# Designing a nanobody against a Zavarzinia ferredoxin domain

The starting design was a 117-residue nanobody (VHH) modelled against a (2Fe-2S) ferredoxin domain-containing protein from Zavarzinia. The target sequence may represent just one domain of that protein.

Target sequence: MAKDTGKALNTGWDDIVLVCAKCERKLKGGFGPSGKKDLSKVLARALDEQGARIGVVETLCLDVCPRGGVTALLASRPGRFSVIREGTPVEDALAALDLDEAQSG

Starting nanobody: EVQLVESGGGLVQTGGSLRLSCTASGSISDFAFMGWYRQVPGTQYELVAGIISDGIIVYEDSVKGRFTISRDNAKNTLYLQMNSLKPEDTGMYYCAGVLTAGASASWGQGTQVTVSS

The predicted pose of the binder on its target:
Amino acid sequence: MAKDTGKALNTGWDDIVLVCAKCERKLKGGFGPSGKKDLSKVLARALDEQGARIGVVETLCLDVCPRGGVTALLASRPGRFSVIREGTPVEDALAALDLDEAQSG
Amino acid sequence: EVQLVESGGGLVQTGGSLRLSCTASGSISDFAFMGWYRQVPGTQYELVAGIISDGIIVYEDSVKGRFTISRDNAKNTLYLQMNSLKPEDTGMYYCAGVLTAGASASWGQGTQVTVSS
């Protein structure tokens, strides 16, 4: 019963990447150097290593489960959904979500 | 399809307060994420504050400590309490959310906030 009792979840985040949990459960990995990690995990680690104040959160279900991919979006751009295909390098997944650390050209 | 309607904008002096409301035509528990966005004409939208269905909240740095997002599930309403307003907070404020079904987003029509010096 003590849900959210006086606790505001102050994450220090400025934005959130929402990742479809159902897509991840169906794919069972597919990302990272070994190909065995979930998209949400590789994104979270990469953003943390960049020092970005952006959280990665799995949604319950977006009810869009593409073959061989994971649906994701950035909360600051709520109408722009991306499908990140299995095996996509993390740097390319970040670019698809408009989260490149350096856009020098 | 869920419709969002904002209200509560207006003209206020520096240091003043406003409370924005966003009422959904359906259950706000159907959103994976809801947020308040603002736009000064000629600029891109920016996320001001947002809340995930599980209660995680984010704020833009420039509003932390001054703005508070909250929701009332029984009234299907999202709120933004804006205190200590500054002229740079001036803009059109939008409520938007990402639905859990259909991977779609809904936007309100916006409510104007103008902070005079």

All structures and binding effects described here came from computation, and none was measured. Residues are numbered sequentially along each chain, without an antibody numbering scheme.

The nanobody sat on the target using all three CDRs and part of its framework. In CDR1, A32 touched target T59, and F33 lay against target L18 and A75. The CDR2 residues I52, I56 and V58 covered a hydrophobic stretch made of target L9, W13, I16, L18 and V57. In CDR3, G102 and A103 formed main-chain hydrogen bonds with target L62, while V98 rested on target L73, P78 and F81.

Binder Y37, L47, A105 and W107 gathered around the target loop from A75 to P78. Binder D61 formed a salt bridge with target R53, although it also lay near the like-charged target D14.

A script chose the substitutions. Each round was built on, and compared with, the best design up to that point, called the incumbent.

## Round 1: G102A

G102A, in CDR3, was predicted to be tolerated, scoring about level with the starting design. The glycine had made a main-chain hydrogen bond with target L62, whereas the alanine kept no consistent contact with the target. Elsewhere, binder K64 no longer sat close to the like-charged target R53.

The hydrogen bond appeared dispensable in this setting, perhaps because binder A103 also bonded to the same target residue. With nothing gained, the starting design remained the incumbent.

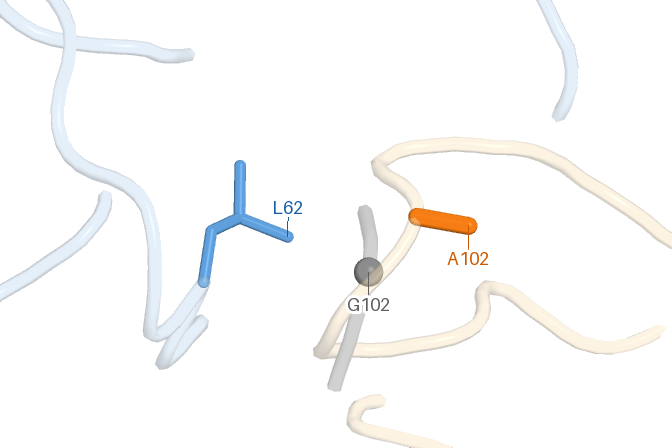
G102A near target L62, with the old side chain in gray, the new one in orange and target residues in blue. Throughout, dashed lines are the polar contacts of just the one model drawn; the description keeps to bonds found in a majority of the models.

## Round 2: G102P

With G102P, predicted affinity was essentially unchanged. The hydrogen bond to target L62 again disappeared, and the proline only grazed target L62 and D63. Binder A103 also lost its contact with target V64.

Proline has no amide hydrogen to donate and restricts the backbone sharply, so the starting loop seemed not to depend on glycine's flexibility. The substitution was not kept.

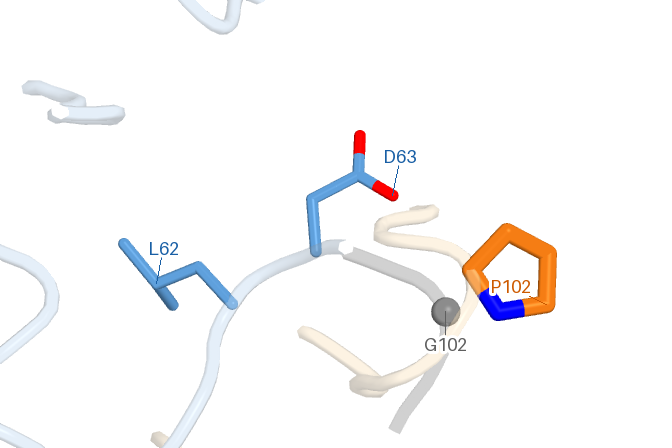
G102P beside target L62 and D63.

## Round 3: A105Q

A105Q, near the end of CDR3, was predicted to be severely damaging. The alanine had rested against target P78. With glutamine, the complex could not be modelled with confidence, leaving no reliable new contacts to examine.

One plausible reading is that a longer, polar side chain fitted poorly where binder Y37, V98 and W107 already crowded around the same proline. Alanine stayed.

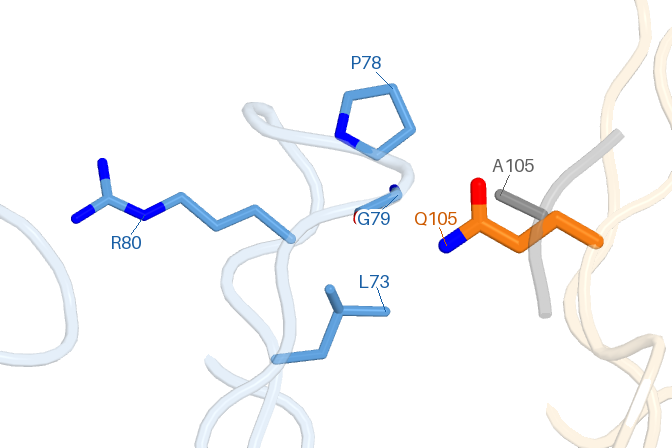
A105Q with target L73, P78, G79 and R80.

## Round 4: I57V and T100Y

The pair I57V, in CDR2, and T100Y, in CDR3, scored above the incumbent. Binder I57 had only brushed target L9 and T11, while the smaller valine lay against target A8 and hydrogen-bonded through its backbone to target T11. Binder T100 had been in marginal contact with target C61, L62 and D63, and the tyrosine reached target L60. Binder I52 meanwhile lost contact with target I16.

An aromatic ring offers a leucine much more nonpolar surface than threonine does, but the gain could have come from either substitution or both. The pair was carried forward in a new incumbent.

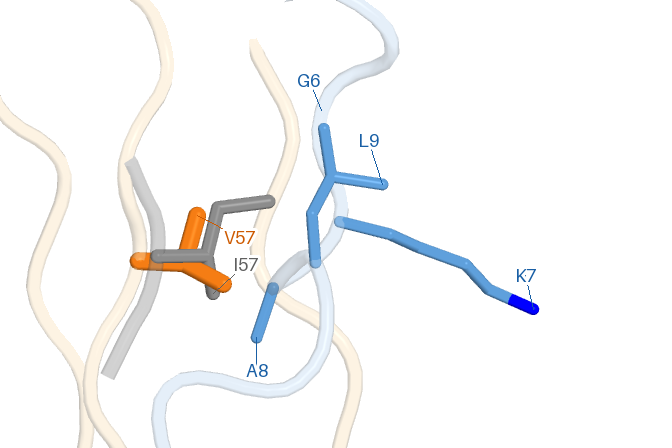
I57V beside target G6, K7, A8 and L9.

## Round 5: A101R

Predicted affinity held steady with A101R in CDR3. The alanine had made only glancing contact with target L62 and D63, and the arginine did little more, adding a light touch on target C61.

Although an aspartate was nearby, no salt bridge appeared. This position probably faced mostly toward solvent, where a long charged side chain could be accommodated without contributing. The incumbent was retained.

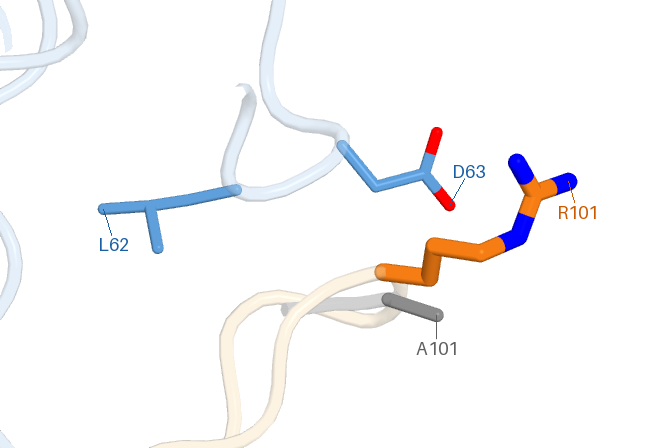
A101R near target L62 and D63.

## Round 6: A103F

A103F, also in CDR3, was predicted to be advantageous. The alanine had bonded to the main chain of target L62 and touched target V64 and F81. The phenylalanine gave up the L62 bond and the V64 contact, but settled among target L18, T59, C61, T71, L73 and F81.

Those residues formed a largely nonpolar hollow between the target's strands and neighbouring loops, which a phenyl ring could plausibly fill far better than a methyl group. Binder F33 lost contact with target L18, and binder V98 with target F81, as though the ring had taken over from both. This design became the incumbent.

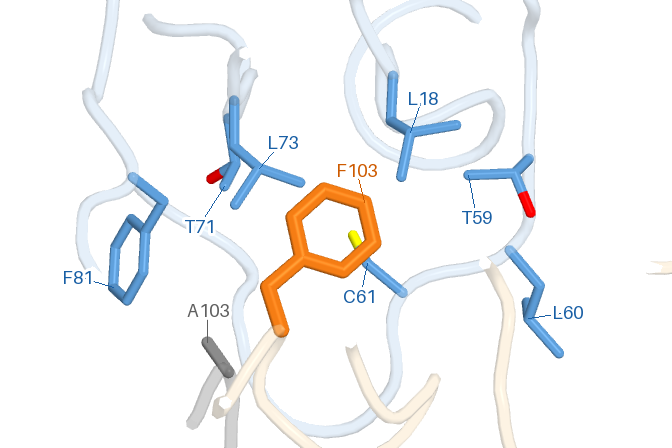
A103F among target L18, T59, L60, C61, T71, L73 and F81.

## Round 7: G102N and F103H

Combining G102N with F103H caused a large decrease in predicted affinity. The asparagine lost glycine's bond to target L62 and found no stable partner. The histidine kept target T71 and F81, but exchanged L18, T59, C61 and L73 for L62 and V64. Binder F33 regained target L18, while binder G55, I56 and V57 lost interactions with target L9.

A polar imidazole was probably a poorer match for the hollow, although its effect could not be separated from that of the asparagine. Neither substitution was kept.

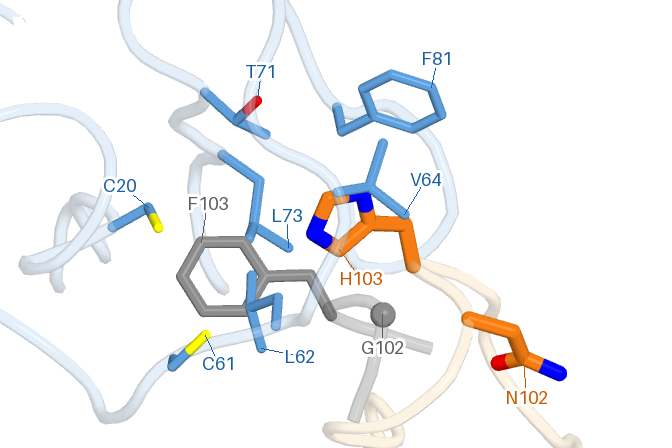
F103H and G102N with target residues including C61, L62, V64, T71, L73 and F81.

## Round 8: A32G

The CDR1 substitution A32G scored far below the incumbent. By this stage the alanine made only slight contact with target L18 and T59, yet the glycine variant yielded no trustworthy binding arrangement.

Such light contacts did not explain so large an effect. Glycine may have loosened CDR1, or the methyl group may have supported neighbouring interface residues. Alanine was retained.

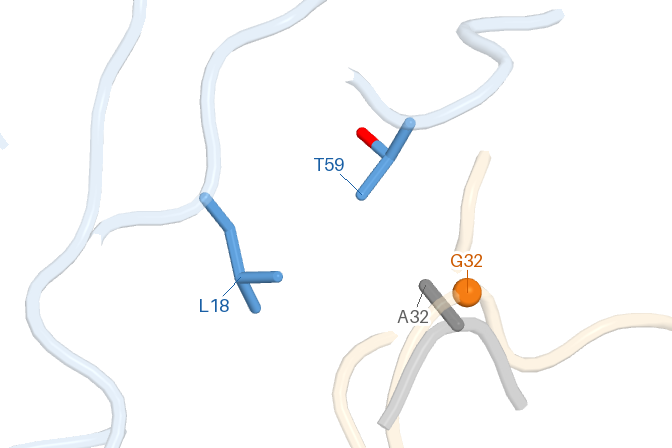
A32G near target L18 and T59.

## Round 9: F33L

F33L, the next position in CDR1, was predicted to be tolerated. Leucine touched target A75 just as phenylalanine had, suggesting that a sizeable hydrophobic side chain sufficed without an aromatic ring.

Binder Q44 lost a hydrogen bond to target R77, binder F103 lost target L18, and binder A105 lost target P78, all at no evident net cost. That hinted that round 3 had involved more than a lost alanine contact. The incumbent kept F33.

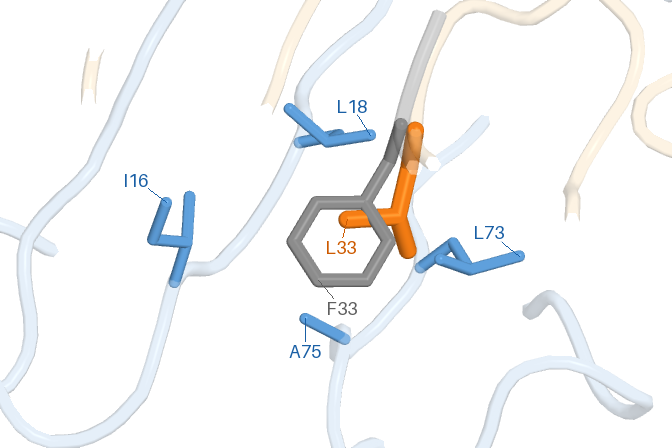
F33L with target I16, L18, L73 and A75.

## Round 10: I56F

Predicted affinity decreased with I56F in CDR2. The isoleucine had lain against target L9 and W13, and the phenylalanine kept both while adding target T11. Binder Y100 also gained target L62, whereas binder L47 lost target A75.

The contacts gave no clear reason for the decline. The rigid ring may have shifted the binder enough to weaken its framework fit, so extra contact did not guarantee an improvement. Isoleucine stayed.

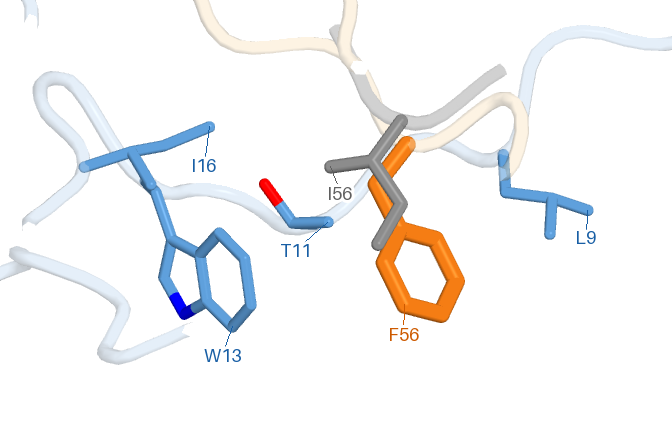
I56F against target L9, T11, W13 and I16.

## Round 11: Y59F and F103V

Together, Y59F in CDR2 and F103V in CDR3 were predicted to be damaging. Binder position 59 kept its main-chain hydrogen bond with target W13, which did not require the tyrosine hydroxyl. The valine touched target L62, V64 and F81, but no longer reached L18, T59, C61, T71 or L73.

That pattern resembled the original alanine's and suggested that hydrophobicity needed enough reach to fill the hollow. A contribution from Y59F could not be excluded, and both substitutions were discarded.

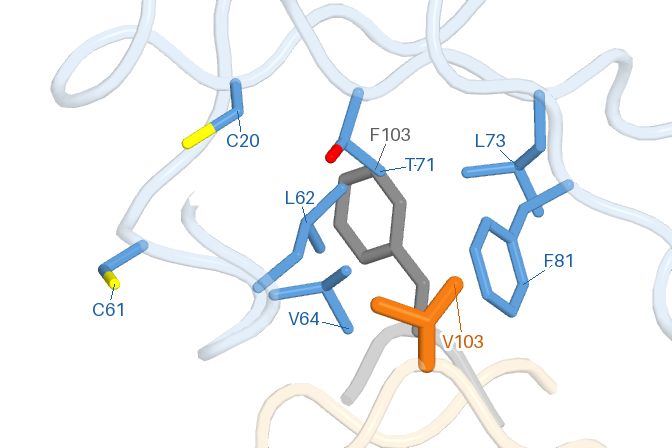
F103V with target C20, C61, L62, V64, T71, L73 and F81.

## Round 12: Y100I and A101S

The CDR3 pair Y100I and A101S fell far below the incumbent in predicted affinity. Isoleucine preserved the main-chain bond that the tyrosine by then made with target L62, but lost its contact with target L60. Serine rested against target D63, where the alanine had merely skimmed target L62.

Further away, binder V57 lost target N10 and binder V58 lost target D14, and target L18 passed from binder F103 to F33. Since position 101 had accepted arginine, losing the tyrosine was the likelier cause, though this was not tested separately. The incumbent stood.

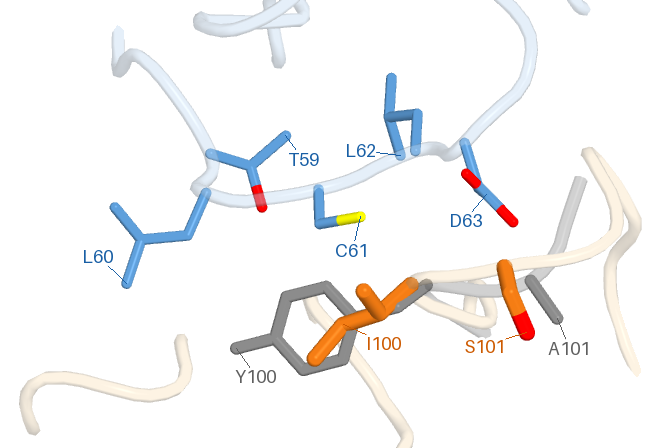
Y100I and A101S along target T59, L60, C61, L62 and D63.

## Round 13: Y59N and G102M

Y59N with G102M decreased predicted affinity. Binder N59 lost the main-chain bond to target W13 and made only faint contact with target N10 and W13. Binder M102 lost the bond to target L62 and just reached target V64 and F81.

Binder F33 regained target L18, but binder L47, G55 and I56 lost interactions with target D15, L9 and W13, respectively. Both CDR2 and CDR3 thus seemed less well anchored, and neither substitution could be singled out. They were not carried forward.

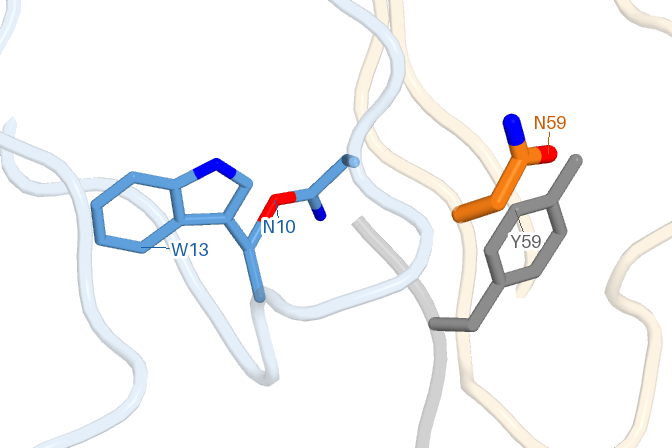
Y59N beside target N10 and W13.

## Round 14: G102D

On its own, G102D was predicted to be strongly damaging. The aspartate lost the bond to target L62 and only grazed target F81. Binder F33 regained target L18, while binder G55 and I56 lost target L9 and binder V57 lost target A8.

Losing the same bond had been harmless in rounds 1 and 2, so charge or context probably mattered. A carboxylate would be poorly suited to these nonpolar neighbours, and glycine's bond may have become more important once position 103 no longer made one. Glycine stayed.

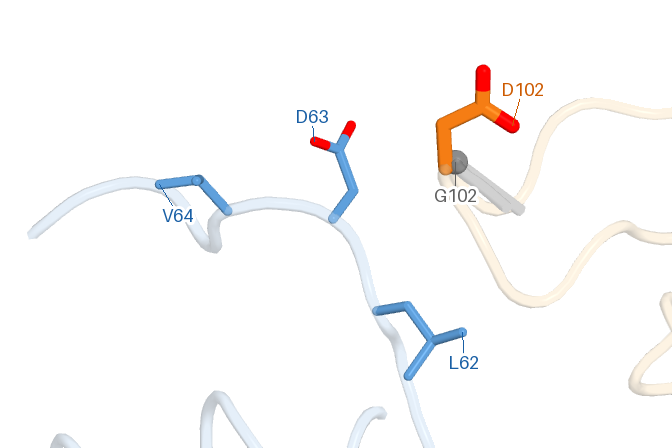
G102D near target L62, D63 and V64.

## Round 15: I52T

Predicted affinity increased with I52T in CDR2. The isoleucine had pressed against target V57, while the threonine only lightly touched target I16 and V57. Binder I56 gained a contact with target V57, and binder F103 lost the one with target L18.

Threonine is β-branched like isoleucine but smaller, and may have left room for binder I56 to settle closer. No new hydrogen bond to the target accounted for the gain. I52T was carried into the new incumbent.

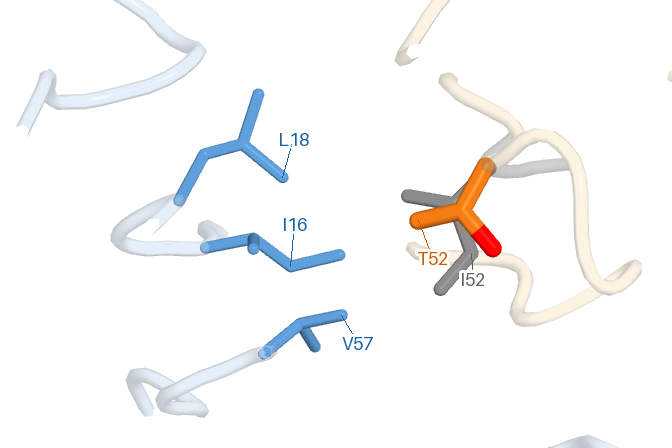
I52T with target I16, L18 and V57.

## Round 16: G102D

Tried again with T52 in the binder, G102D scored below the incumbent, though by less than before. The aspartate once more gave up the bond to target L62, this time making only weak contact with target V64 and F81. Binder V98 lost target L18.

The repeat supported the inference that a negative charge was poorly suited to this part of the interface. It was not kept.

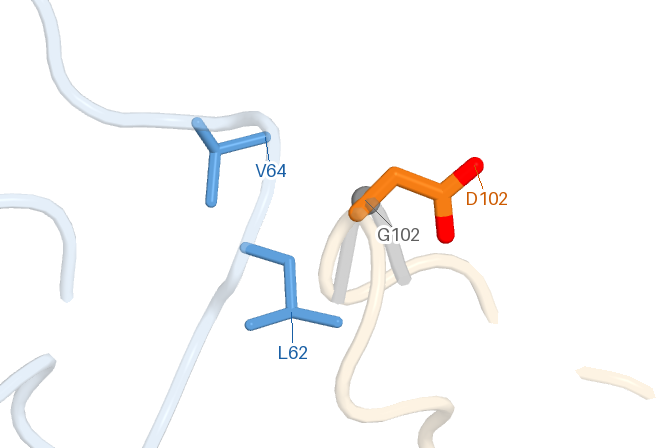
G102D beside target L62 and V64.

## The final design

The best design came from round 15 and carried I52T, I57V, T100Y and A103F. Its predicted affinity was far above that of the starting nanobody, and its interface was modelled with confidence.

Final nanobody: EVQLVESGGGLVQTGGSLRLSCTASGSISDFAFMGWYRQVPGTQYELVAGITSDGIVVYEDSVKGRFTISRDNAKNTLYLQMNSLKPEDTGMYYCAGVLYAGFSASWGQGTQVTVSS

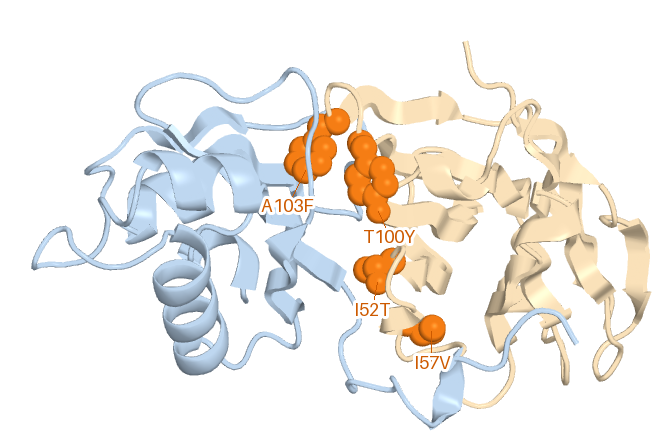
The whole final complex, with the target in pale blue, the binder in pale orange and the side chains that differ from the start as orange spheres.

## What this target wanted from a binder

The predictions favored a large nonpolar ring at binder position 103, filling the hollow formed by target T59, C61, T71, L73 and F81. They also favored Y100 against target L60 and L62, though it was only assessed alongside other substitutions. Binder Y100 and G102 held target L62 through main-chain hydrogen bonds. Glycine was the safest choice at 102, since alanine and proline were tolerated only in the starting design and never retested with F103.

In CDR2, the predictions favored the smaller threonine at 52 and isoleucine over phenylalanine at 56, with binder I56, V58 and Y59 holding target W13. Binder V57 came in with Y100, and its own contribution remained uncertain. Position 33 accepted either phenylalanine or leucine, and 101 either alanine or arginine. Framework residues Y37, Q44, Y45, L47 and W107 embraced the target loop from A75 to P78, but were never varied.

The clearest things to avoid, according to the predictions, were glycine at binder position 32, glutamine at 105 and aspartate at 102. Every variant that replaced F103 or Y100 also scored below its incumbent, although each carried a second substitution.